A phenylalanine on a loop, flanked by a proline and an aspartate, is the landmark of this site on a response regulator receiver protein from Ktedonobacter. Beside it lie helices that mix hydrophobic and acidic side chains.

Target sequence: MPKRVLVVEDEADIQTAVRTLLENSDYEVTSAENGLVALELLEQGLQPDILLLDLMTPSMSGYSLLYELHRRGISNTFSTIVMSGDVLTKQQIDLFGIKGFISKPFDIDELQAMIASV

Starting binder, 69 residues long: DEEEERRKIRILLRVAGYWDGEAAAREAEKEIEEKGIKSVKEALKVIRKYTRKYKRKRLRKLRKEFRGR

Folding the sequences together gives this model.
Amino acid sequence: MPKRVLVVEDEADIQTAVRTLLENSDYEVTSAENGLVALELLEQGLQPDILLLDLMTPSMSGYSLLYELHRRGISNTFSTIVMSGDVLTKQQIDLFGIKGFISKPFDIDELQAMIASV
Amino acid sequence: DEEEERRKIRILLRVAGYWDGEAAAREAEKEIEEKGIKSVKEALKVIRKYTRKYKRKRLRKLRKEFRGR
């Protein structure tokens, strides 16, 4: 079965590029432009294997999404990879169950290697 | 759809320009056009070729500058 990736990214070009890269590698991709849309998809029954999250989203920050997933007790139902220019503390990584971190800017090979590692 | 594939290739080239550098993206675009590549799969092979080439050039240049200190 192909792994299912939920991509949370507000920049349309980046979202399309990431989706295209992953679909070319046989992942099944669903996209959300922000944390609120991502939560809505999860509530509607989407069951991703991987959450790929850009922390800088406009309607609900990536931090708010991570916190809400933790509060709902579902952080461990998928592997979370964070894309950010910021550094996460060890406490944040442990709290949110983060499995991978990609610094922006990154190249195509870095993204694909991280997704495959989880 | 051929038109959708072309749109995806244009977006990939634009993003590669931002992430890996405009020179790599321009060389990739030139080869894609010259070879008549119309699929995302084949375009990605070309894009990755040039982004890797330019990454190696940057690393080589940085090593040279540090050795000259």
């Amino acid at each position: 079965m192909p792994k299912r990736v939920l991509v949370v990214e507000d920049e349309a070009d980046i979202q399309t590029a990431v989706r295209t890269l992953l679909e070319n590698s046989d992942y099944e991709v669903t996209s959300a432009e922000n944390g609120l849309v991502a939560l809505e998809l999860l509530e509607q029954g989407l069951q991703p294997d991987i959450l790929l999250l850009d922390l800088m989203t406009p309607s609900m920050s990536g931090y708010s999404l991570l916190y809400e997933l933790h509060r709902r007790g579902i952080s461990n139902t998928f592997s979370t990879i964070v894309m950010s220019g910021d550094v996460l503390t060890k406490q944040q990584i442990d709290l949110f169950g983060i499995k991978g971190f990609i610094s922006k800017p990154f190249d195509i090979d870095e993204l694909q290697a991280m997704i495959a590692s989880v | 759809d051929e038109e959708e594939e072309r749109r995806k290739i244009r977006i990939l080239l634009r993003v590669a320009g931002y992430w890996d550098g405009e020179a790599a993206a321009r060389e990739a675009e030139k080869e894609i056009e010259e070879k008549g590549i119309k699929s995302v799969k084949e375009a990605l092979k070309v894009i990755r070729k040039y982004t890797r080439k330019y990454k190696r050039k940057r690393l080589r240049k940085l090593r040279k500058e540090f050795r000259g200190r």

The binder meets the site with helix 1, the loop after it, and helix 3. Every structure and binding effect described here is computed, not measured. Each design adds mutations to the current lead, the best binder so far.

## Design 1

Q: Binder Val15, in helix 1, rests on target Asp13 and Ala17. In helix 3, Leu44 touches target Leu21 and Asn24, and Lys55 pairs with target Asp107. Should V15L, L44R and K55L weaken binding?

A: Yes, predicted binding is far worse, and no reliable pose emerges. Putting a charge on a hydrophobic contact and removing a salt bridge are both plausible causes.

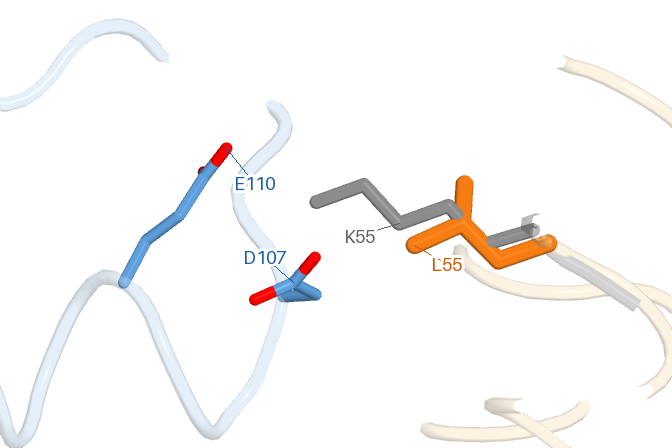
K55L near target Asp107 and Glu110, with the old side chain gray, the new one orange and target residues blue. Dashes in these pictures mark polar contacts in a single prediction; a bond that most other predictions lack is treated as absent in the text.

## Design 2

Q: In binder helix 3, Arg52 forms a salt bridge with target Asp109, while Leu59 has no lasting contact. Do R52E and L59E reduce affinity?

A: Yes, computed affinity falls sharply, leaving the binder's placement uncertain. A glutamate facing an aspartate probably turns attraction into repulsion, though L59E may contribute.

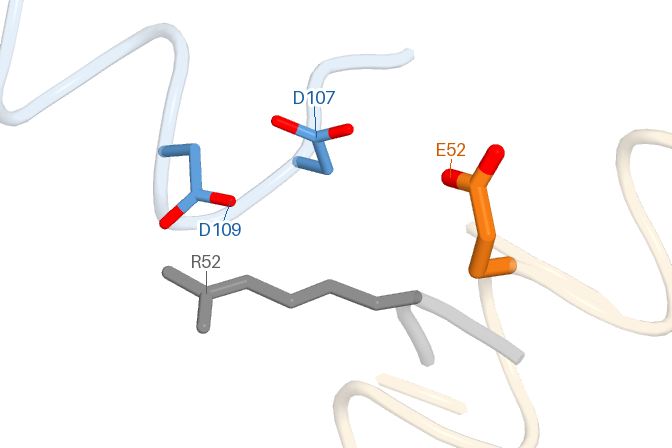
R52E beside target Asp107 and Asp109.

## Design 3

Q: Binder Lys8, in helix 1, lies against target Thr20; Leu44 meets target Leu21 and Asn24; Arg52 pairs with target Asp109. How would K8R, L44F and R52M fare?

A: Likely far worse than the current lead, with no convincing docked structure. Methionine cannot keep the salt bridge, and phenylalanine may crowd the space that leucine fills.

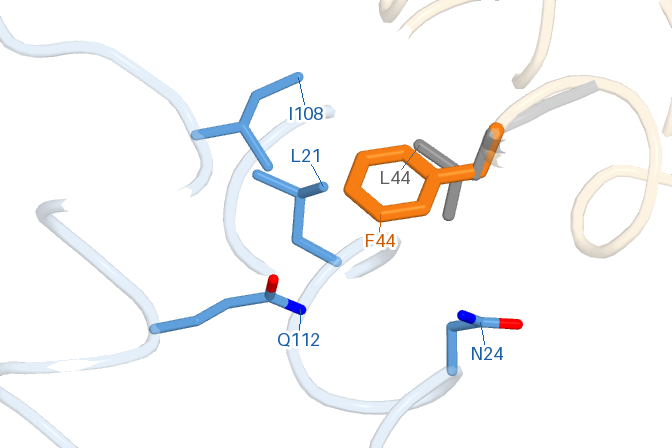
L44F among target Leu21, Asn24, Ile108 and Gln112.

## Design 4

Q: Binder Lys41, in helix 3, only grazes target Asn24. True or false: K41S binds about as well as the current lead?

A: False; it is predicted to bind better and becomes the current lead. Serine grazes the same asparagine, so the contacts do not explain the gain.

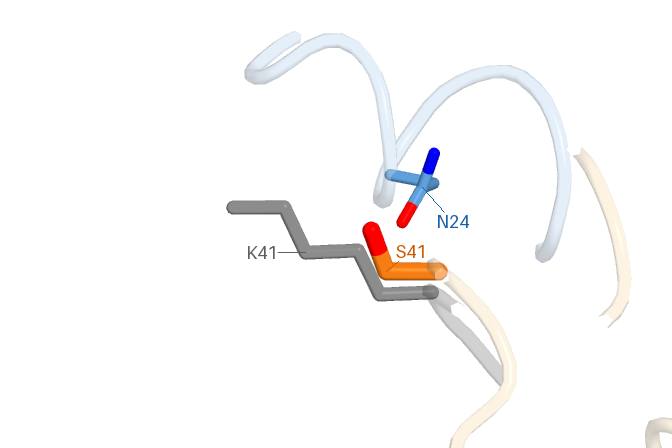
K41S next to target Asn24.

## Design 5

Q: Binder Lys8 touches target Thr20, Arg14 in helix 1 pairs with target Asp13, and Leu44 meets target Leu21 and Asn24. Should a design with K8I, R14I and L44V bind worse?

A: Yes, it is expected to bind far worse, and its pose is unresolved. Isoleucine cannot replace arginine's charge, and valine may be too short to reach leucine's partners.

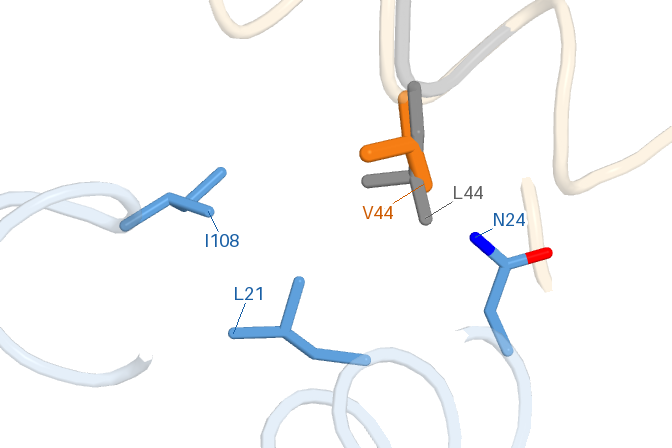
L44V with target Leu21, Asn24 and Ile108.

## Design 6

Q: Along binder helix 3, Arg48 and Arg52 pair with target Asp109, Arg48 also hydrogen-bonds to target Gln112, and Lys55 now bridges target Asp107 and Glu110. Do R48K, R52I and K55N lower affinity?

A: Yes, modelled affinity drops steeply, and no dependable complex forms. Much of the positive charge facing this acidic patch is gone, and lysine may not reproduce arginine's hydrogen bonding.

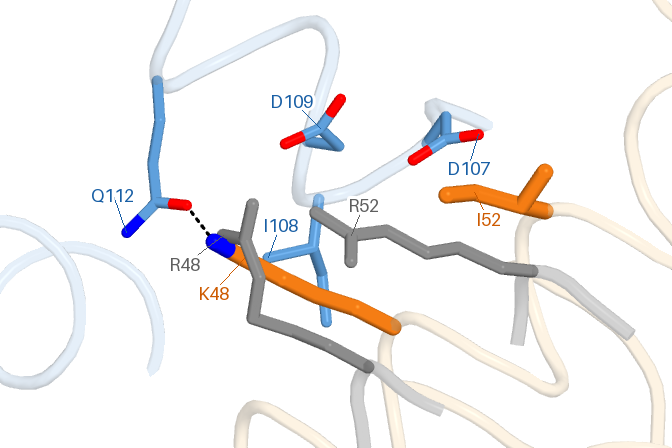
R48K and R52I facing target Asp107, Ile108, Asp109 and Gln112.

## Design 7

Q: Binder Arg14 pairs with target Asp13, Arg48 engages target Asp109 and Gln112, and Arg52 shares that Asp109. Were the binder to carry R14I, R48N and R52S, how would it do?

A: Far worse, by prediction, with no clear binding position. All the replacements are neutral, so lost salt bridges from both helices are the likely cause.

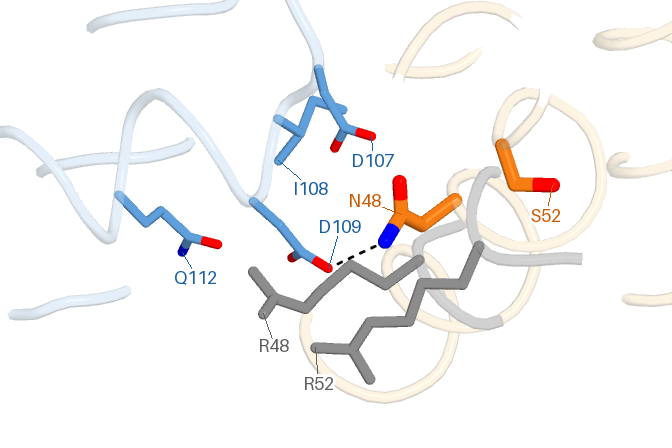
R48N and R52S opposite target Asp107, Ile108, Asp109 and Gln112.

## Design 8

Q: Binder Lys8 and Val40, the latter in helix 3, both touch target Thr20, while Arg48 holds target Asp109 and Gln112. True or false: K8F, V40I and R48E leave binding about equal?

A: False; computed binding is far worse, and the pose is unreliable. Glutamate probably repels target Asp109, although added bulk around target Thr20 could also hurt.

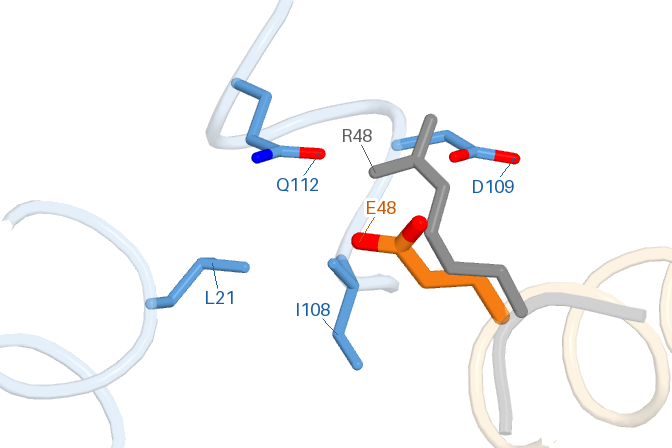
R48E amid target Leu21, Ile108, Asp109 and Gln112.

## Design 9

Q: Binder Lys55 forms salt bridges with target Asp107 and Glu110. Should K55A alone bind worse than the current lead?

A: Yes, far worse in the prediction. Alanine merely brushes target Asp107, and the salt bridges vanish. This mutation isolates the position, suggesting that lysine's reach and positive charge matter greatly here.

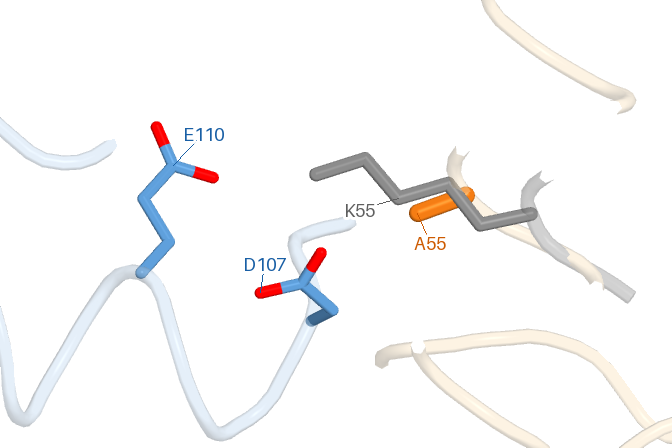
K55A beside target Asp107 and Glu110.

## Design 10

Q: Binder Tyr18 in helix 1 and Phe66 in helix 3 make no lasting contact, while Asp20 in the binder's loop sits against the like-charged target Asp107. Do Y18K, D20Y and F66Y reduce affinity?

A: No, they raise predicted affinity, and all are carried forward. Lys18 pairs with target Glu11, Tyr20 hydrogen-bonds to the target backbone at Phe106 and Asp107, and Tyr66 stays clear. Binder Trp19 gains target Lys104 and Arg48 gains target Ile108, while Arg52 loses its packing against target Asp109. Relieving repulsion and adding polar contacts probably help, but no single mutation can take the credit.

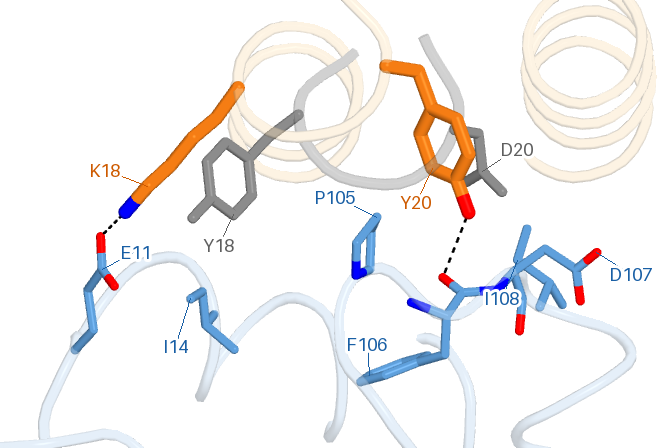
D20Y and Y18K with target Glu11, Pro105, Phe106 and Asp107.

## Design 11

Q: Binder Lys8 touches target Thr20, Ser41 skims target Asn24, and Arg48 engages target Ile108, Asp109 and Gln112. How would K8L, S41N and R48N compare with the current lead?

A: Predicted binding is far worse, without a trustworthy pose. Short, neutral asparagine is unlikely to supply arginine's combination of packing, charge and hydrogen bonding, though the other mutations may share the blame.

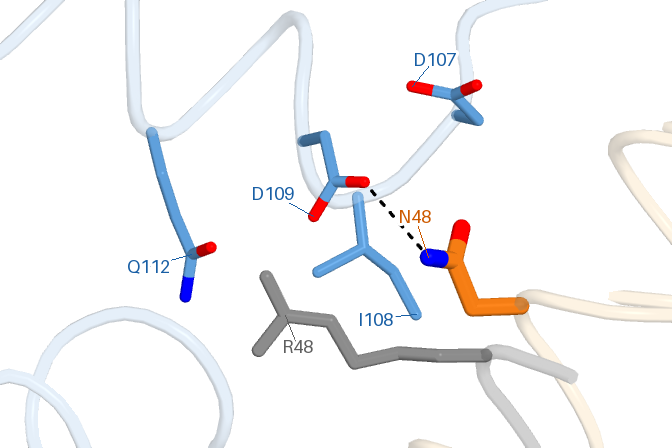
R48N near target Asp107, Ile108, Asp109 and Gln112.

## Design 12

Q: In binder helix 1, Leu12 nestles against target Ala17 and Thr20, and Arg14 pairs with target Asp13. True or false: L12F with R14Q roughly matches the current lead?

A: False; modelled binding is far weaker, and the binder finds no settled position. An aromatic ring may be too large between these helices, and glutamine gives up the salt bridge.

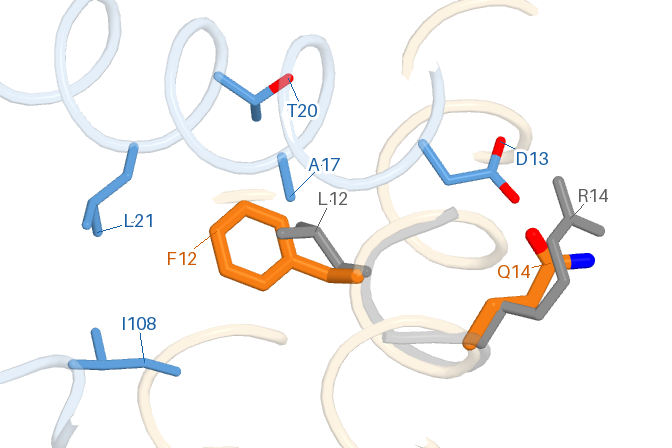
L12F and R14Q against target Asp13, Ala17, Thr20 and Leu21.

## Design 13

Q: Binder Val40 touches target Thr20, and Leu44 touches target Leu21 and Asn24. Should V40N and L44I make binding worse?

A: No, it is predicted to be about the same, so the current lead stays. Asn40 keeps target Thr20, and Ile44 reaches target Thr20, Leu21 and Asn24. Isoleucine preserves leucine's size and hydrophobicity, which may explain the tolerance.

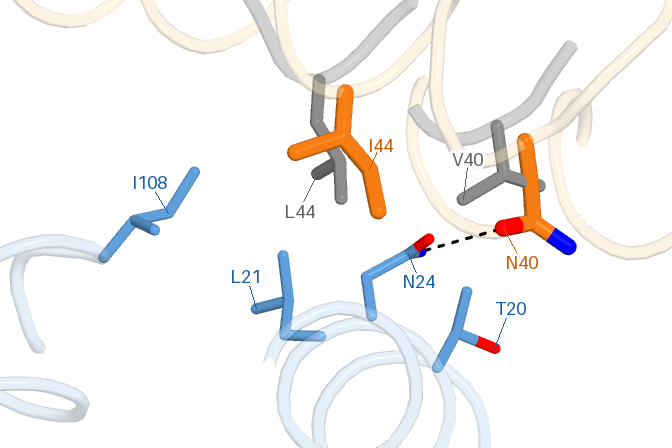
L44I and V40N alongside target Thr20, Leu21 and Asn24.

## Design 14

Q: Asp1, at the binder's tip, has no lasting contact, while its loop residue Trp19 covers target Ile14, Lys104, Pro105 and Phe106. Do D1S and W19P lower affinity?

A: No, computed affinity rises greatly, making this the current lead. Ser1 stays clear, and Pro19 sits on target Pro105 and Phe106. Binder Ile11, Val15 and Ala16 gain target Ala17, Phe106 and Ile108 respectively, although Tyr20 loses its hydrogen bond to the target's Phe106 backbone. A compact, rigid proline may shape the loop so that helix 1 settles closer.

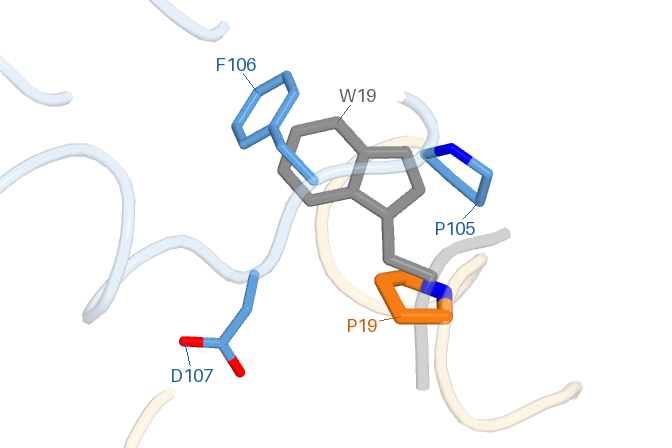
W19P by target Pro105, Phe106 and Asp107.

## Design 15

Q: Binder Ala16 touches target Ile108, Pro19 rests on target Pro105 and Phe106, and Lys64 in helix 3 has no steady partner. How would A16L, P19W and K64E fare?

A: Worse, as modelled. Trp19 regains its broad footprint, but neither Leu16 nor Glu64 holds the target. Binder Ile11 and Val15 lose their recent gains, and Tyr20 loses its hydrogen bond to target Asp107. New contacts from binder Tyr20, Thr51 and Lys55 do not compensate. The larger side chains probably keep helix 1 from seating closely.

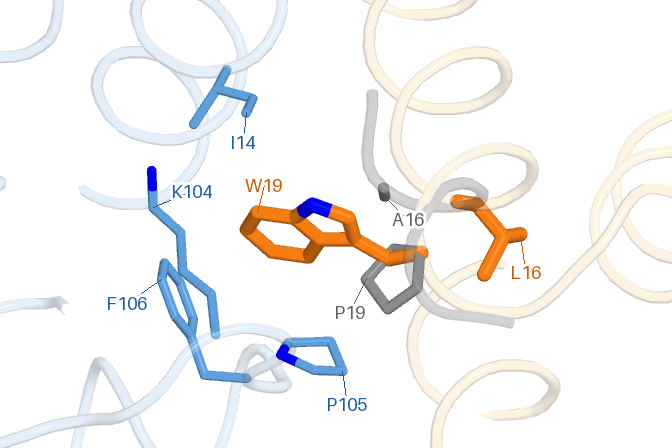
P19W and A16L with target Ile14, Lys104, Pro105 and Phe106.

## Design 16

Q: Binder Ile11 lies on target Asp13, Thr16 and Ala17; Leu12 on target Ala17 and Thr20; Pro19 on target Pro105 and Phe106. True or false: I11S, L12Y and P19R change binding little?

A: False; expected binding is far worse, with no credible pose. Serine offers less hydrophobic surface, tyrosine adds bulk and arginine lacks proline's rigidity, any of which could spoil the fit.

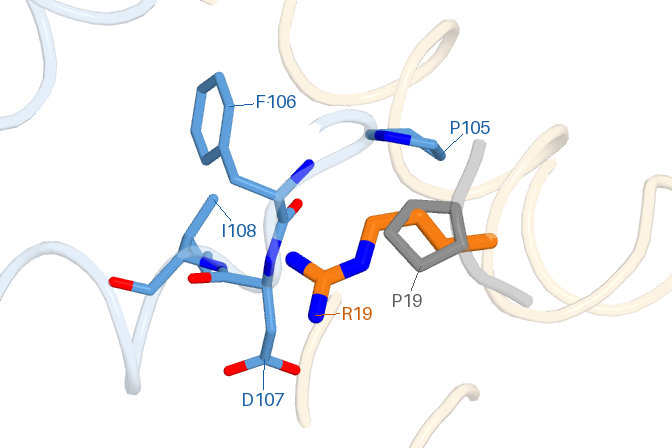
P19R near target Pro105, Phe106, Asp107 and Ile108.

## Design 17

Q: In binder helix 3, Thr51 brushes target Ile108, Arg52 pairs with target Asp109, and Lys55 with target Glu110. Should T51M, R52E and K55P weaken binding?

A: Yes, the predicted loss is large. Met51 presses against target Ile108, but Glu52 and Pro55 disengage, the binder shifts, and its Pro19 leaves target Phe106. The added packing apparently cannot repay the lost salt bridges, and proline may also distort this helix.

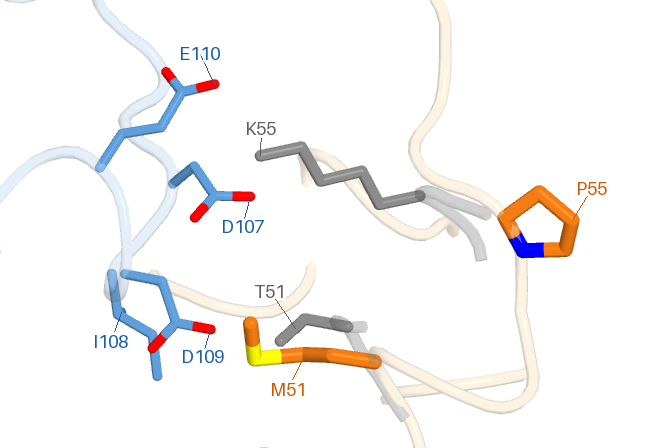
T51M and K55P facing target Asp107, Ile108, Asp109 and Glu110.

## Design 18

Q: Binder Leu44 meets target Leu21 and Asn24, and Ile47, a turn along helix 3, lightly touches target Ile108. Do L44T and I47K reduce affinity?

A: Yes, computed affinity falls heavily, and no firm pose remains. Polar side chains probably suit this hydrophobic patch poorly, and they might also unsettle the binder's own fold.

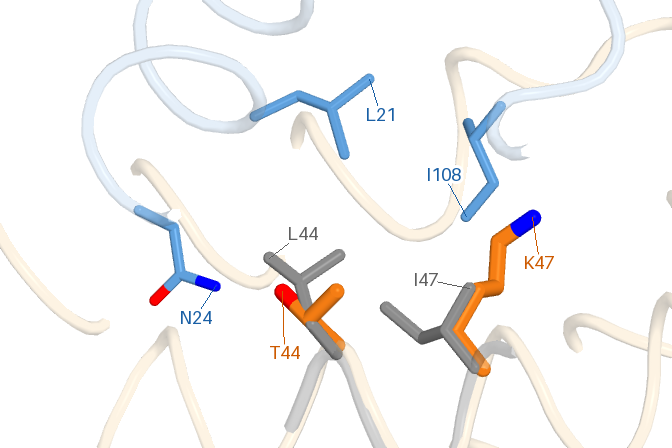
L44T and I47K beside target Leu21, Asn24 and Ile108.

## Design 19

Q: Binder Pro19 rests on target Pro105 and Phe106. Were the binder to carry P19G alone, how would it compare with the current lead?

A: It is predicted to bind worse. Gly19 only skims target Pro105, and binder Ile11 and Ala16 lose target Ala17 and Ile108 respectively, despite new contacts from binder Leu12, Tyr20 and Lys55. Smallness alone therefore seems insufficient: proline's ring probably provides both packing and a defined loop shape.

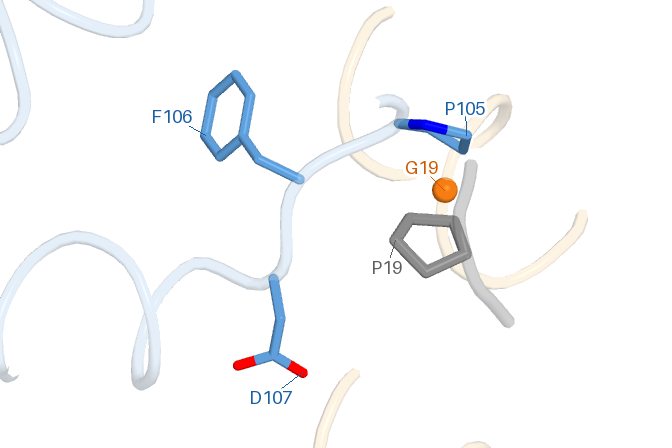
P19G next to target Pro105, Phe106 and Asp107.

## What the target wants

The best binder overall is design 14, predicted to bind far better than the start. It carries D1S, Y18K, W19P, D20Y, K41S and F66Y.

Final sequence: SEEEERRKIRILLRVAGKPYGEAAAREAEKEIEEKGIKSVSEALKVIRKYTRKYKRKRLRKLRKEYRGR

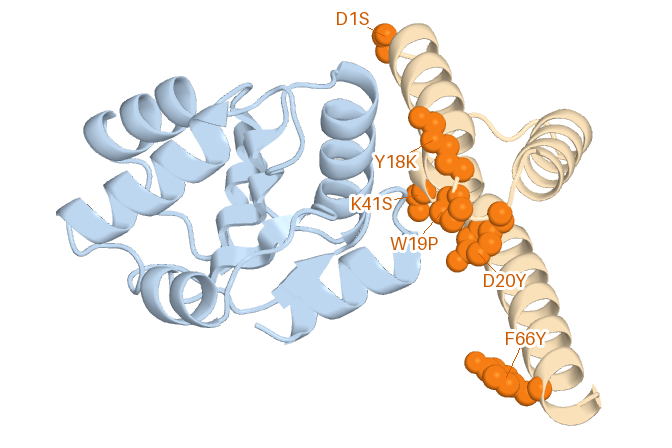
The whole final complex, with the target pale blue, the binder pale orange and side chains that differ from the start as orange spheres.

The predictions favor a closely fitted hydrophobic center. Binder Ile11, Leu12 and Val15 gather around target Ala17, Ala16 meets target Ile108, and Leu44 covers target Leu21. Isoleucine at binder position 44 is tolerated together with asparagine at 40. Against the target's Phe106 loop, the favored binder has proline at 19 and tyrosine in place of an acid at 20.

Around that center, the predictions favor long, positive side chains: binder Arg14 for target Asp13, Arg48 and Arg52 for target Asp109, and Lys55 for target Glu110. The evidence is most direct for Lys55, since the others change only alongside further mutations.

They disfavor designs that neutralize or reverse those charges, add bulk at binder positions 12 or 16, depart from leucine's size and hydrophobicity at 44, or replace the loop proline.